Shaping a nanobody for a NucA/NucB deoxyribonuclease domain

The surface this nanobody covers combines an exposed strand, a neighboring loop and parts of the nearby helices. It belongs to a NucA/NucB deoxyribonuclease domain-containing protein from Actinomycetes. Every structure and outcome here is a model's prediction, untested in the lab.

Target: MPVHTIDRARFPDVASNFDNAIANGNSPIVNRLTGRANIRSNRNAAQAGLPRPDSLGTDVNGGLLSWEEYPFASTAQGGAGATTRLINRTQNTTHGRDSLWPFLRDNGVNNGDPYYVR

Starting nanobody: EVQLVESGGGLVQAGGSLGLSCSASGLTSPPLYMGWYRQAPGKQREFVARISIGGSTKYADTVKGRFTISRDNAKNTVYLQMNSLKPEDTAVYYCSSISSNGFQYWGQGTLVTVSS

Here is the predicted structure of the unmutated complex.
């Protein structure tokens, strides 16, 4: 089973939300979910009732905010019941683009395949 | 440790009223938002209402006009006044808060049963 390690120096708030999610009973083992509509459905369900990030101001450095989710919206375990945190938007998008997606590609994690998060 | 504790759930007849409250402890500052969600048996958790630290409110369409959310920032407490209750309002009601550090916290829930 491939292991995605969250780089805590680069992505401290993603890591903090993961730790909180594990403490709340979310699983570190997830299954990849592909398809833009599926991922959007998970994101909408996870964020149902949450205020839009732009109405919440900026982080302490003036950076834009976004909702981080664990399990990720790109997993079968994402959606309703995911643990959420409002974090820096650039950190959130950079984790996805530069860390998670390359991990999935490079380890051949296809739709439905399991991987471990730590 | 942040804890949310709901109270006020119970059995009520259709057309009746019930007030819920939720106290947050372990916070260093008032939450940016407090709110209520509910989950009926066999259904996904759904949004009911939220209120910002500044008093701005939002309601789900299914409860608008019947439910009123309010909060006491000094006590870190949120209230939900539920009027004109219907059997479809039967659910476990969960308190939620969004703290200043961006985390969303949840209570353990309180059961509301509306009998016909």
């Amino acid at each position: 089973m491939p292991v995605h390690t969250i780089d805590r120096a680069r992505f401290p708030d993603v890591a903090s939300n993961f730790d909180n999610a594990i403490a709340n009973g979310n699983s570190p083992i997830v299954n990849r979910l592909t398809g833009r509509a599926n991922i959007r459905s998970n994101r909408n369900a996870a964020q149902a009732g949450l205020p839009r990030p732009d109405s919440l101001g900026t982080d302490v450095n003036g950076g834009l905010l976004s909702w981080e989710e664990y399990p990720f919206a790109s997993t079968a375990q994402g959606g309703a019941g995911a643990t959420t945190r409002l974090i820096n938007r650039t950190q959130n998008t950079t984790h996805g683009r530069d860390s998670l997606w390359p991990f999935l590609r490079d380890n051949g994690v296809n739709n439905g395949d399991p991987y471990y998060v730590r | 440790e942040v804890q949310l504790v709901e109270s006020g759930g119970g059995l009520v007849q259709a057309g009746g009223s019930l007030g819920l409250s939720c106290s947050a402890s372990g916070l260093t500052s008032p939450p940016l938002y407090m709110g209520w969600y509910r989950q009926a048996p066999g259904k996904q958790r759904e949004f009911v209402a939220r209120i910002s630290i500044g008093g701005s409110t939002k309601y789900a369409d299914t409860v608008k006009g019947r439910f009123t959310i309010s909060r006491d920032n000094a006590k870190n407490t949120v209230y939900l006044q539920m009027n004109s209750l219907k059997p479809e309002d039967t659910a476990v009601y969960y308190c939620s808060s969004i703290s200043s550090n961006g985390f969303q916290y949840w209570g353990q829930g309180t059961l509301v049963t509306v009998s016909s």

Residues are numbered sequentially along each chain, without an antibody numbering scheme. At the start, the binder's Y33, Y37, F47, R50 and I98 meet the target's A48–P51 loop and nearby L56 and W67. Positions 101–104 of its CDR3 loop run along the target's T84–L86 strand. Each candidate is made from the running best and compared with it.

1. After N101E + G102R, the binder shows a predicted gain in affinity and becomes the running best. Both positions keep their backbone hydrogen bonds, to the target's R85 and L86 respectively. Where glycine had no side chain, R102 lies against the target's L65 and L86 and hydrogen bonds to the T58 backbone. That added reach may explain the gain, though E101 could contribute too.

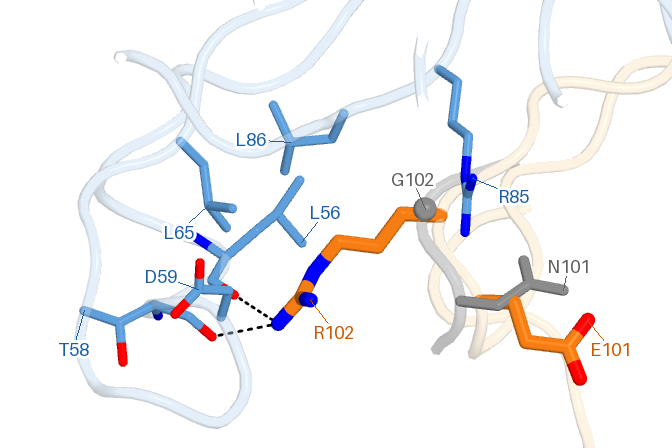
G102R + N101E near the target's T58, L65, R85 and L86, with old side chains gray, new ones orange and target residues blue. Here and below, any dashes link polar atoms that lie close in one sampled model; the discussion ignores those that don't recur across predictions.

2. Let's talk about Y33L + R102G. It badly hurts predicted binding, and the model cannot place the binder reliably. The pair removes the CDR1 ring resting on the target's P51 and L56, along with the arginine's reach. Since the starting design docks with G102, suspicion falls more on losing Y33.

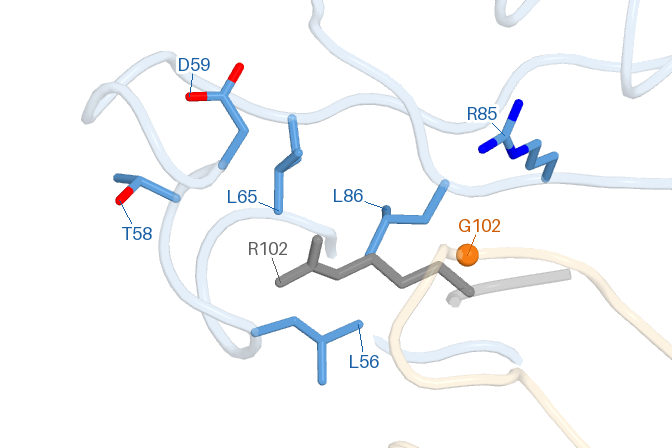
R102G beside the target's T58, L65 and L86.

3. I98L + Q104P, within CDR3, strongly disfavors binding in the model, leaving no dependable pose. The binder's I98 had nestled against the target's L50, P51 and W67, while Q104 bonded to T84 through backbone and side chain. Leucine branches differently and proline lacks a backbone NH, so either could spoil the fit.

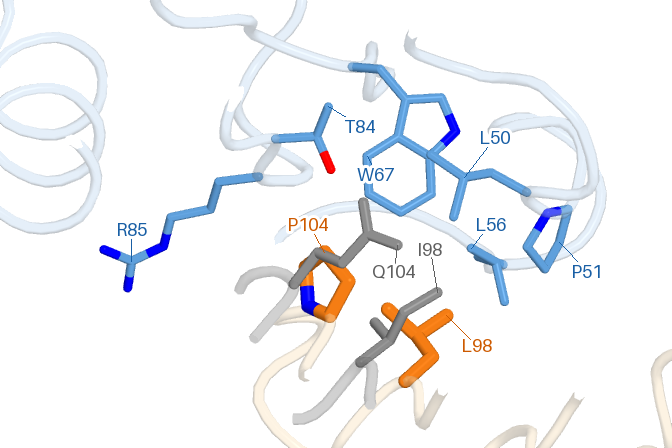
Q104P + I98L near the target's L50, P51, W67 and T84.

4. Seemingly, the E101R + Y105F variant's predicted affinity is lower than the running best's, and its placement is uncertain. The binder's E101 had a backbone bond to the target's R85, and Y105 only grazed N20. A positive charge near R85 may be unwelcome, but the missing tyrosine hydroxyl could also matter.

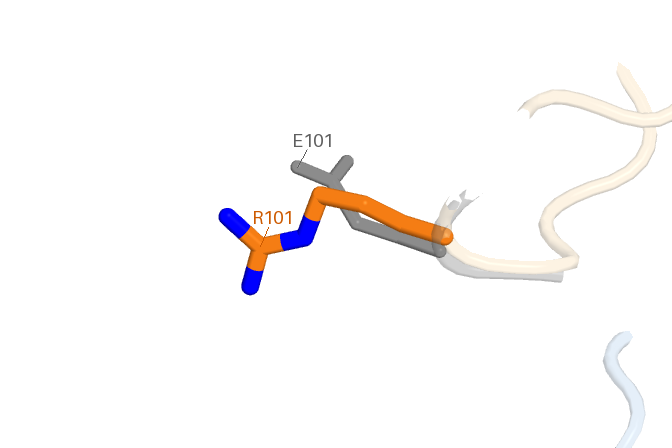
E101R, with no target residue close enough to be drawn.

5. After R102G + F103Q, the binder is expected to bind much tighter, and this becomes the running best. F103 had simply leaned on the target's S16, N20 and R85. Q103 still lies against N20 and R85, but adds hydrogen bonds to N17, R85 and the T84 backbone. An amide plausibly suits this polar patch better than a ring, though the mutations arrive together.

   Position 102 gives up its side-chain contacts, and E101 its backbone bond. Elsewhere, the binder's R45 now meets the target's G81, while R50 and Q104 gain bonds to the backbones of L50 and T84.

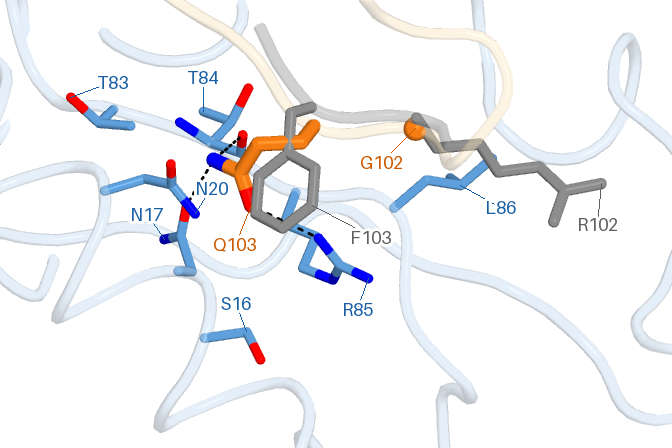
F103Q + R102G near the target's N17, N20, T84, R85 and L86.

6. After I98F + Q104S, the binder shows a large predicted loss in affinity and no trustworthy pose. Phenylalanine may crowd the nook that I98 fills by the target's L50, P51 and W67. Serine may be too short to reproduce Q104's hold on T84.

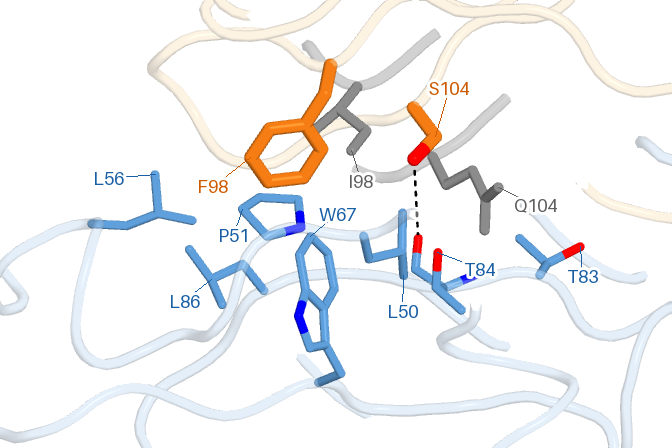
Q104S + I98F near the target's L50, P51, W67 and T84.

7. Next comes E101D + G102N, which sharply hurts predicted binding. Yet D101 restores the backbone bond to the target's R85, and N102 keeps the one to L86 while adding side-chain contact there. These contacts don't explain the drop.

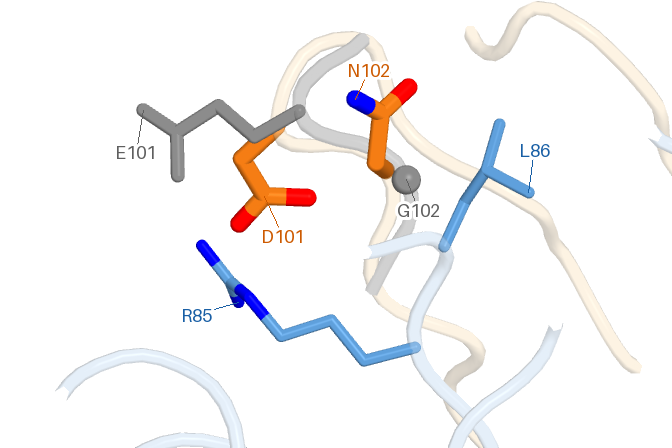
G102N + E101D beside the target's R85 and L86.

8. Y105D, in CDR3, strongly disfavors modelled binding and leaves the docking unresolved. The binder's Y105 only brushes the target's N20 and N24, so this lone mutation costs more than its contacts suggest. Perhaps the tyrosine helps hold CDR3 in shape.

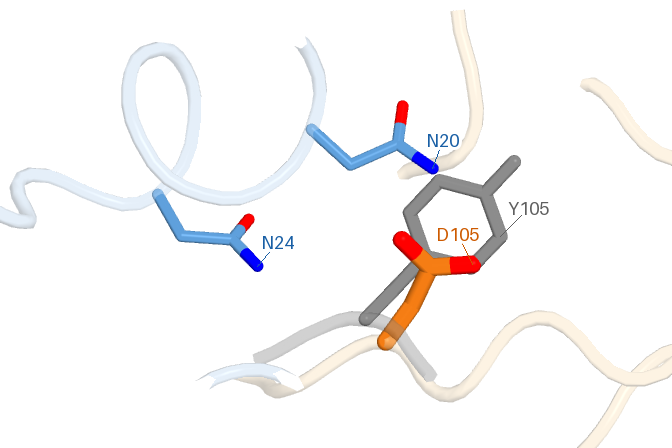
Y105D near the target's N20 and N24.

9. The G102Y + Q103F variant's predicted affinity is far lower than the running best's. Y102 reaches the target's L65 and L86 and bonds to the L56 backbone, and E101 regains its bond to R85. But F103 cannot make glutamine's side-chain hydrogen bonds, and the contacts that the binder's R45, R50 and Q104 gained in candidate 5 disappear. This suggests Q103 helps seat the whole interface.

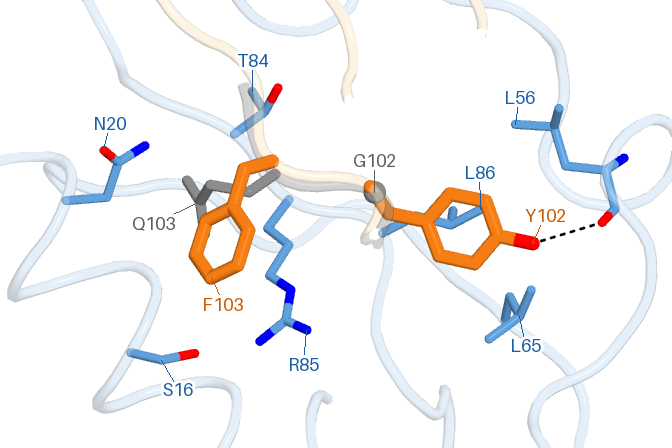
Q103F + G102Y near the target's N20, L56, L65, R85 and L86.

10. After I98E + Q104Y, the binder is expected to bind much more loosely, with no convincing placement. Glutamate brings a charge to the greasy patch of the target's L50, P51 and W67, while a bulky ring replaces the amide at T84. Either could be costly.

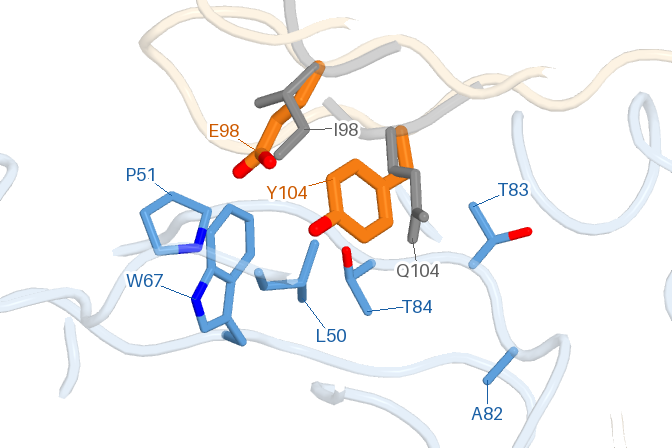
Q104Y + I98E, laid onto the earlier design's pose, near the target's L50, P51, W67 and T84.

11. After G102A + Y105N, the binder shows a predicted loss in affinity. A102 keeps the backbone bond to the target's L86 and adds a methyl against it, while N105 forms a hydrogen bond to N20. Neither looks harmful, but the new bond may not replace whatever the tyrosine provides.

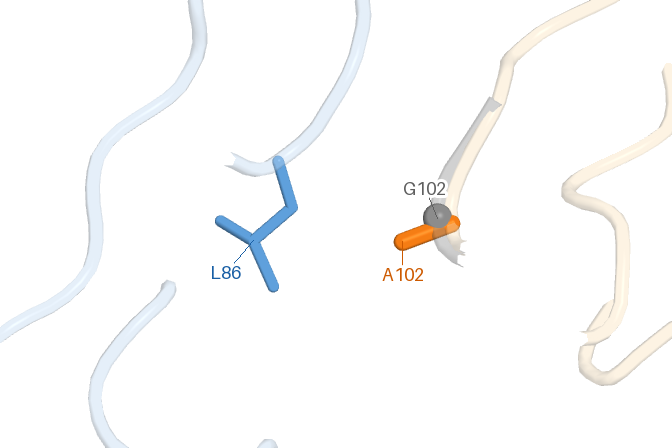
G102A beside the target's L86.

12. Consider R50Y, in CDR2. It severely hurts predicted binding, and no reliable complex emerges. The binder's R50 had rested on the target's P51 and hydrogen bonded to the backbone of G49 and L50. Arginine's guanidinium group suits exposed backbone carbonyls, an arrangement tyrosine probably cannot copy.

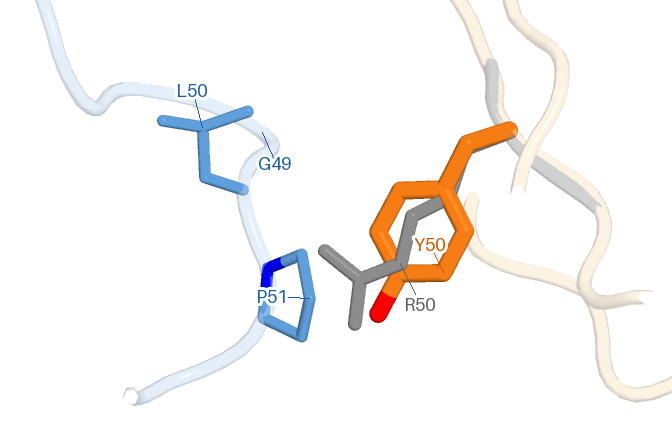
R50Y, laid onto the earlier design's pose, beside the target's G49, L50 and P51.

13. Q103Y + Q104T, along the target's strand, strongly disfavors binding in the model. T104 preserves the bonds to the target's T84 and adds contact with W67. Y103 bonds to S16 and R85 but loses N17, N20 and the T84 backbone. The binder's R45, R50 and W106 also shed contacts, with G81, L50 and A82 respectively. As in candidate 9, a ring at 103 looks like the likelier problem.

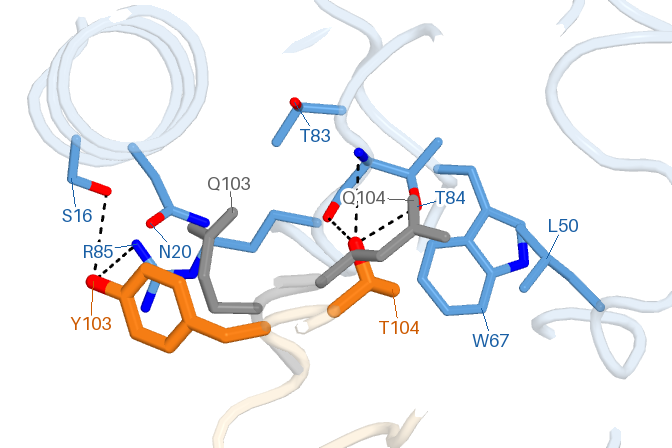
Q103Y + Q104T near the target's S16, W67, T84 and R85.

14. The G102W variant's predicted affinity is higher, making it the running best. Tryptophan keeps the backbone bond to the target's L86 and lays its broad ring against L56 and L86. The binder's W106 gains a bond to the G81 backbone, while R50 loses its bond to L50. This mutation comes alone, so it earns the credit, probably for covering those hydrophobic leucines.

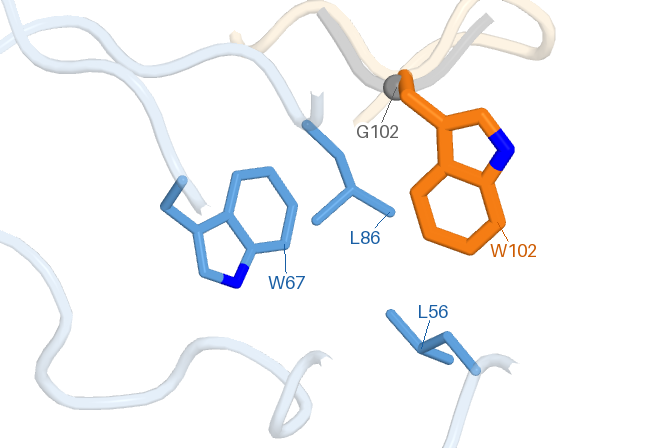
G102W near the target's L56, W67 and L86.

15. After R50K + Y105V, the binder is expected to bind far more loosely, and its position is unclear. Lysine keeps the charge but lacks the flat guanidinium of R50, which had bonded to the target's G49 and rested on P51. Valine removes the ring now lying against N20. Both positions have already proved sensitive on their own.

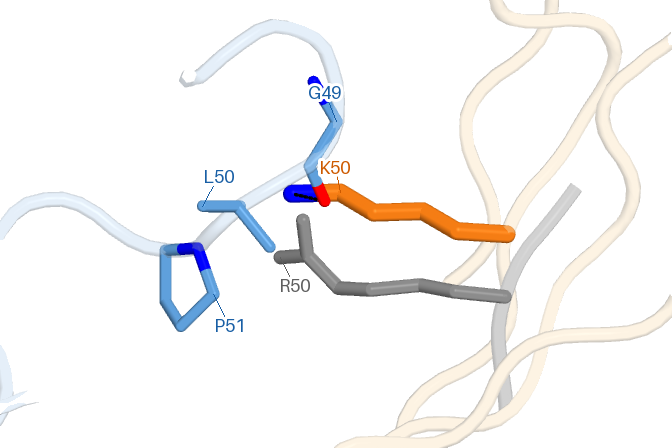
R50K beside the target's G49, L50 and P51.

16. After Y33V + Y105S, the binder shows a steep predicted loss in affinity. V33 hardly reaches the target's P51, and S105 leaves N20, only skimming N24. The binder's W102 trades L56 for L65, and W106 lets go of G81. Shrinking both tyrosines seems to loosen the wider fit.

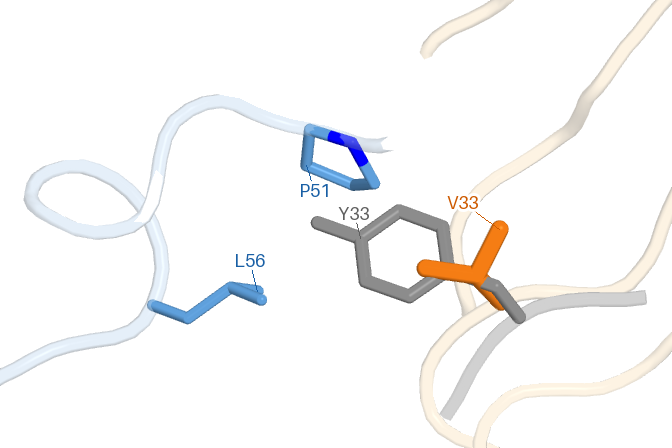
Y33V near the target's P51 and L56.

17. Now take W102Q + Y105S. It greatly hurts predicted binding, and the model finds no credible docking. The pair removes the rings that covered the target's L56, L86 and N20. Glutamine is presumably a poorer partner for leucines, though the two mutations' effects can't be separated.

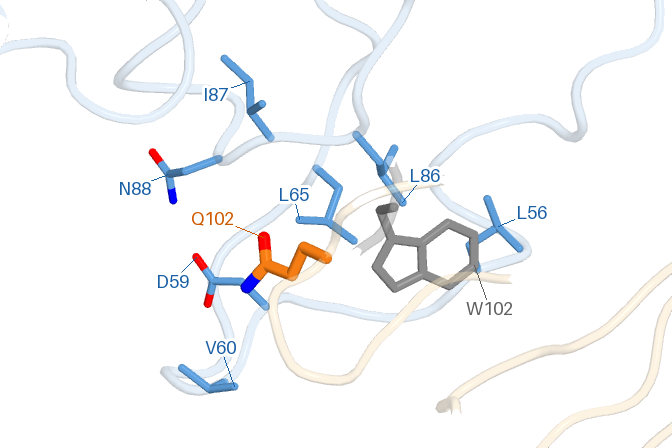
W102Q near the target's L56, L65 and L86.

The overall best is candidate 14, carrying N101E + G102W + F103Q relative to the start. Its predicted binding is far stronger, and its modelled interface is confident.

Final nanobody: EVQLVESGGGLVQAGGSLGLSCSASGLTSPPLYMGWYRQAPGKQREFVARISIGGSTKYADTVKGRFTISRDNAKNTVYLQMNSLKPEDTAVYYCSSISSEWQQYWGQGTLVTVSS

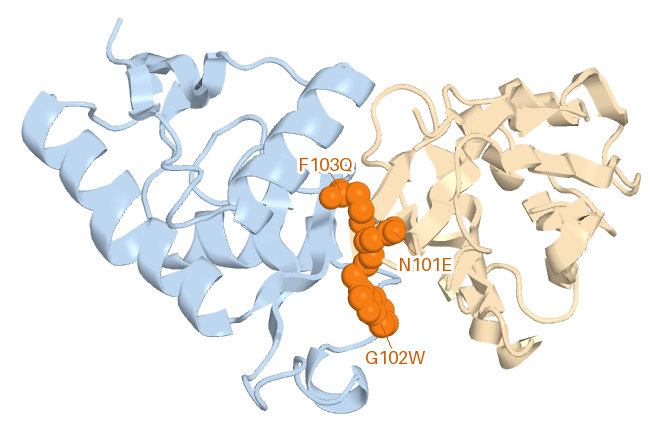
The final complex, with the target pale blue, the binder pale orange and side chains that differ from the start as orange spheres.

So what does this target want? The predictions favor a CDR3 whose backbone pairs with the target's T84–L86 strand, with side chains matched to each neighboring patch. That means a broad hydrophobic ring at binder position 102, over L56 and L86, and a glutamine at 103, bonding to N17, N20, R85 and the T84 backbone. E101 stays, though its own value is never isolated.

Around this core, the predictions favor keeping the binder's R50 at the G49–P51 loop and Y105 beside N20. They also support Y33 on P51, I98 on W67 and Q104 on T84, although those only ever change in pairs. The framework's Y37, Q44, R45, F47 and W106 complete the interface, untouched by any mutation. The changes to avoid are phenylalanine or tyrosine at 103, replacing R50, shrinking either tyrosine at 33 or 105, and probably extra bulk or charge at 98.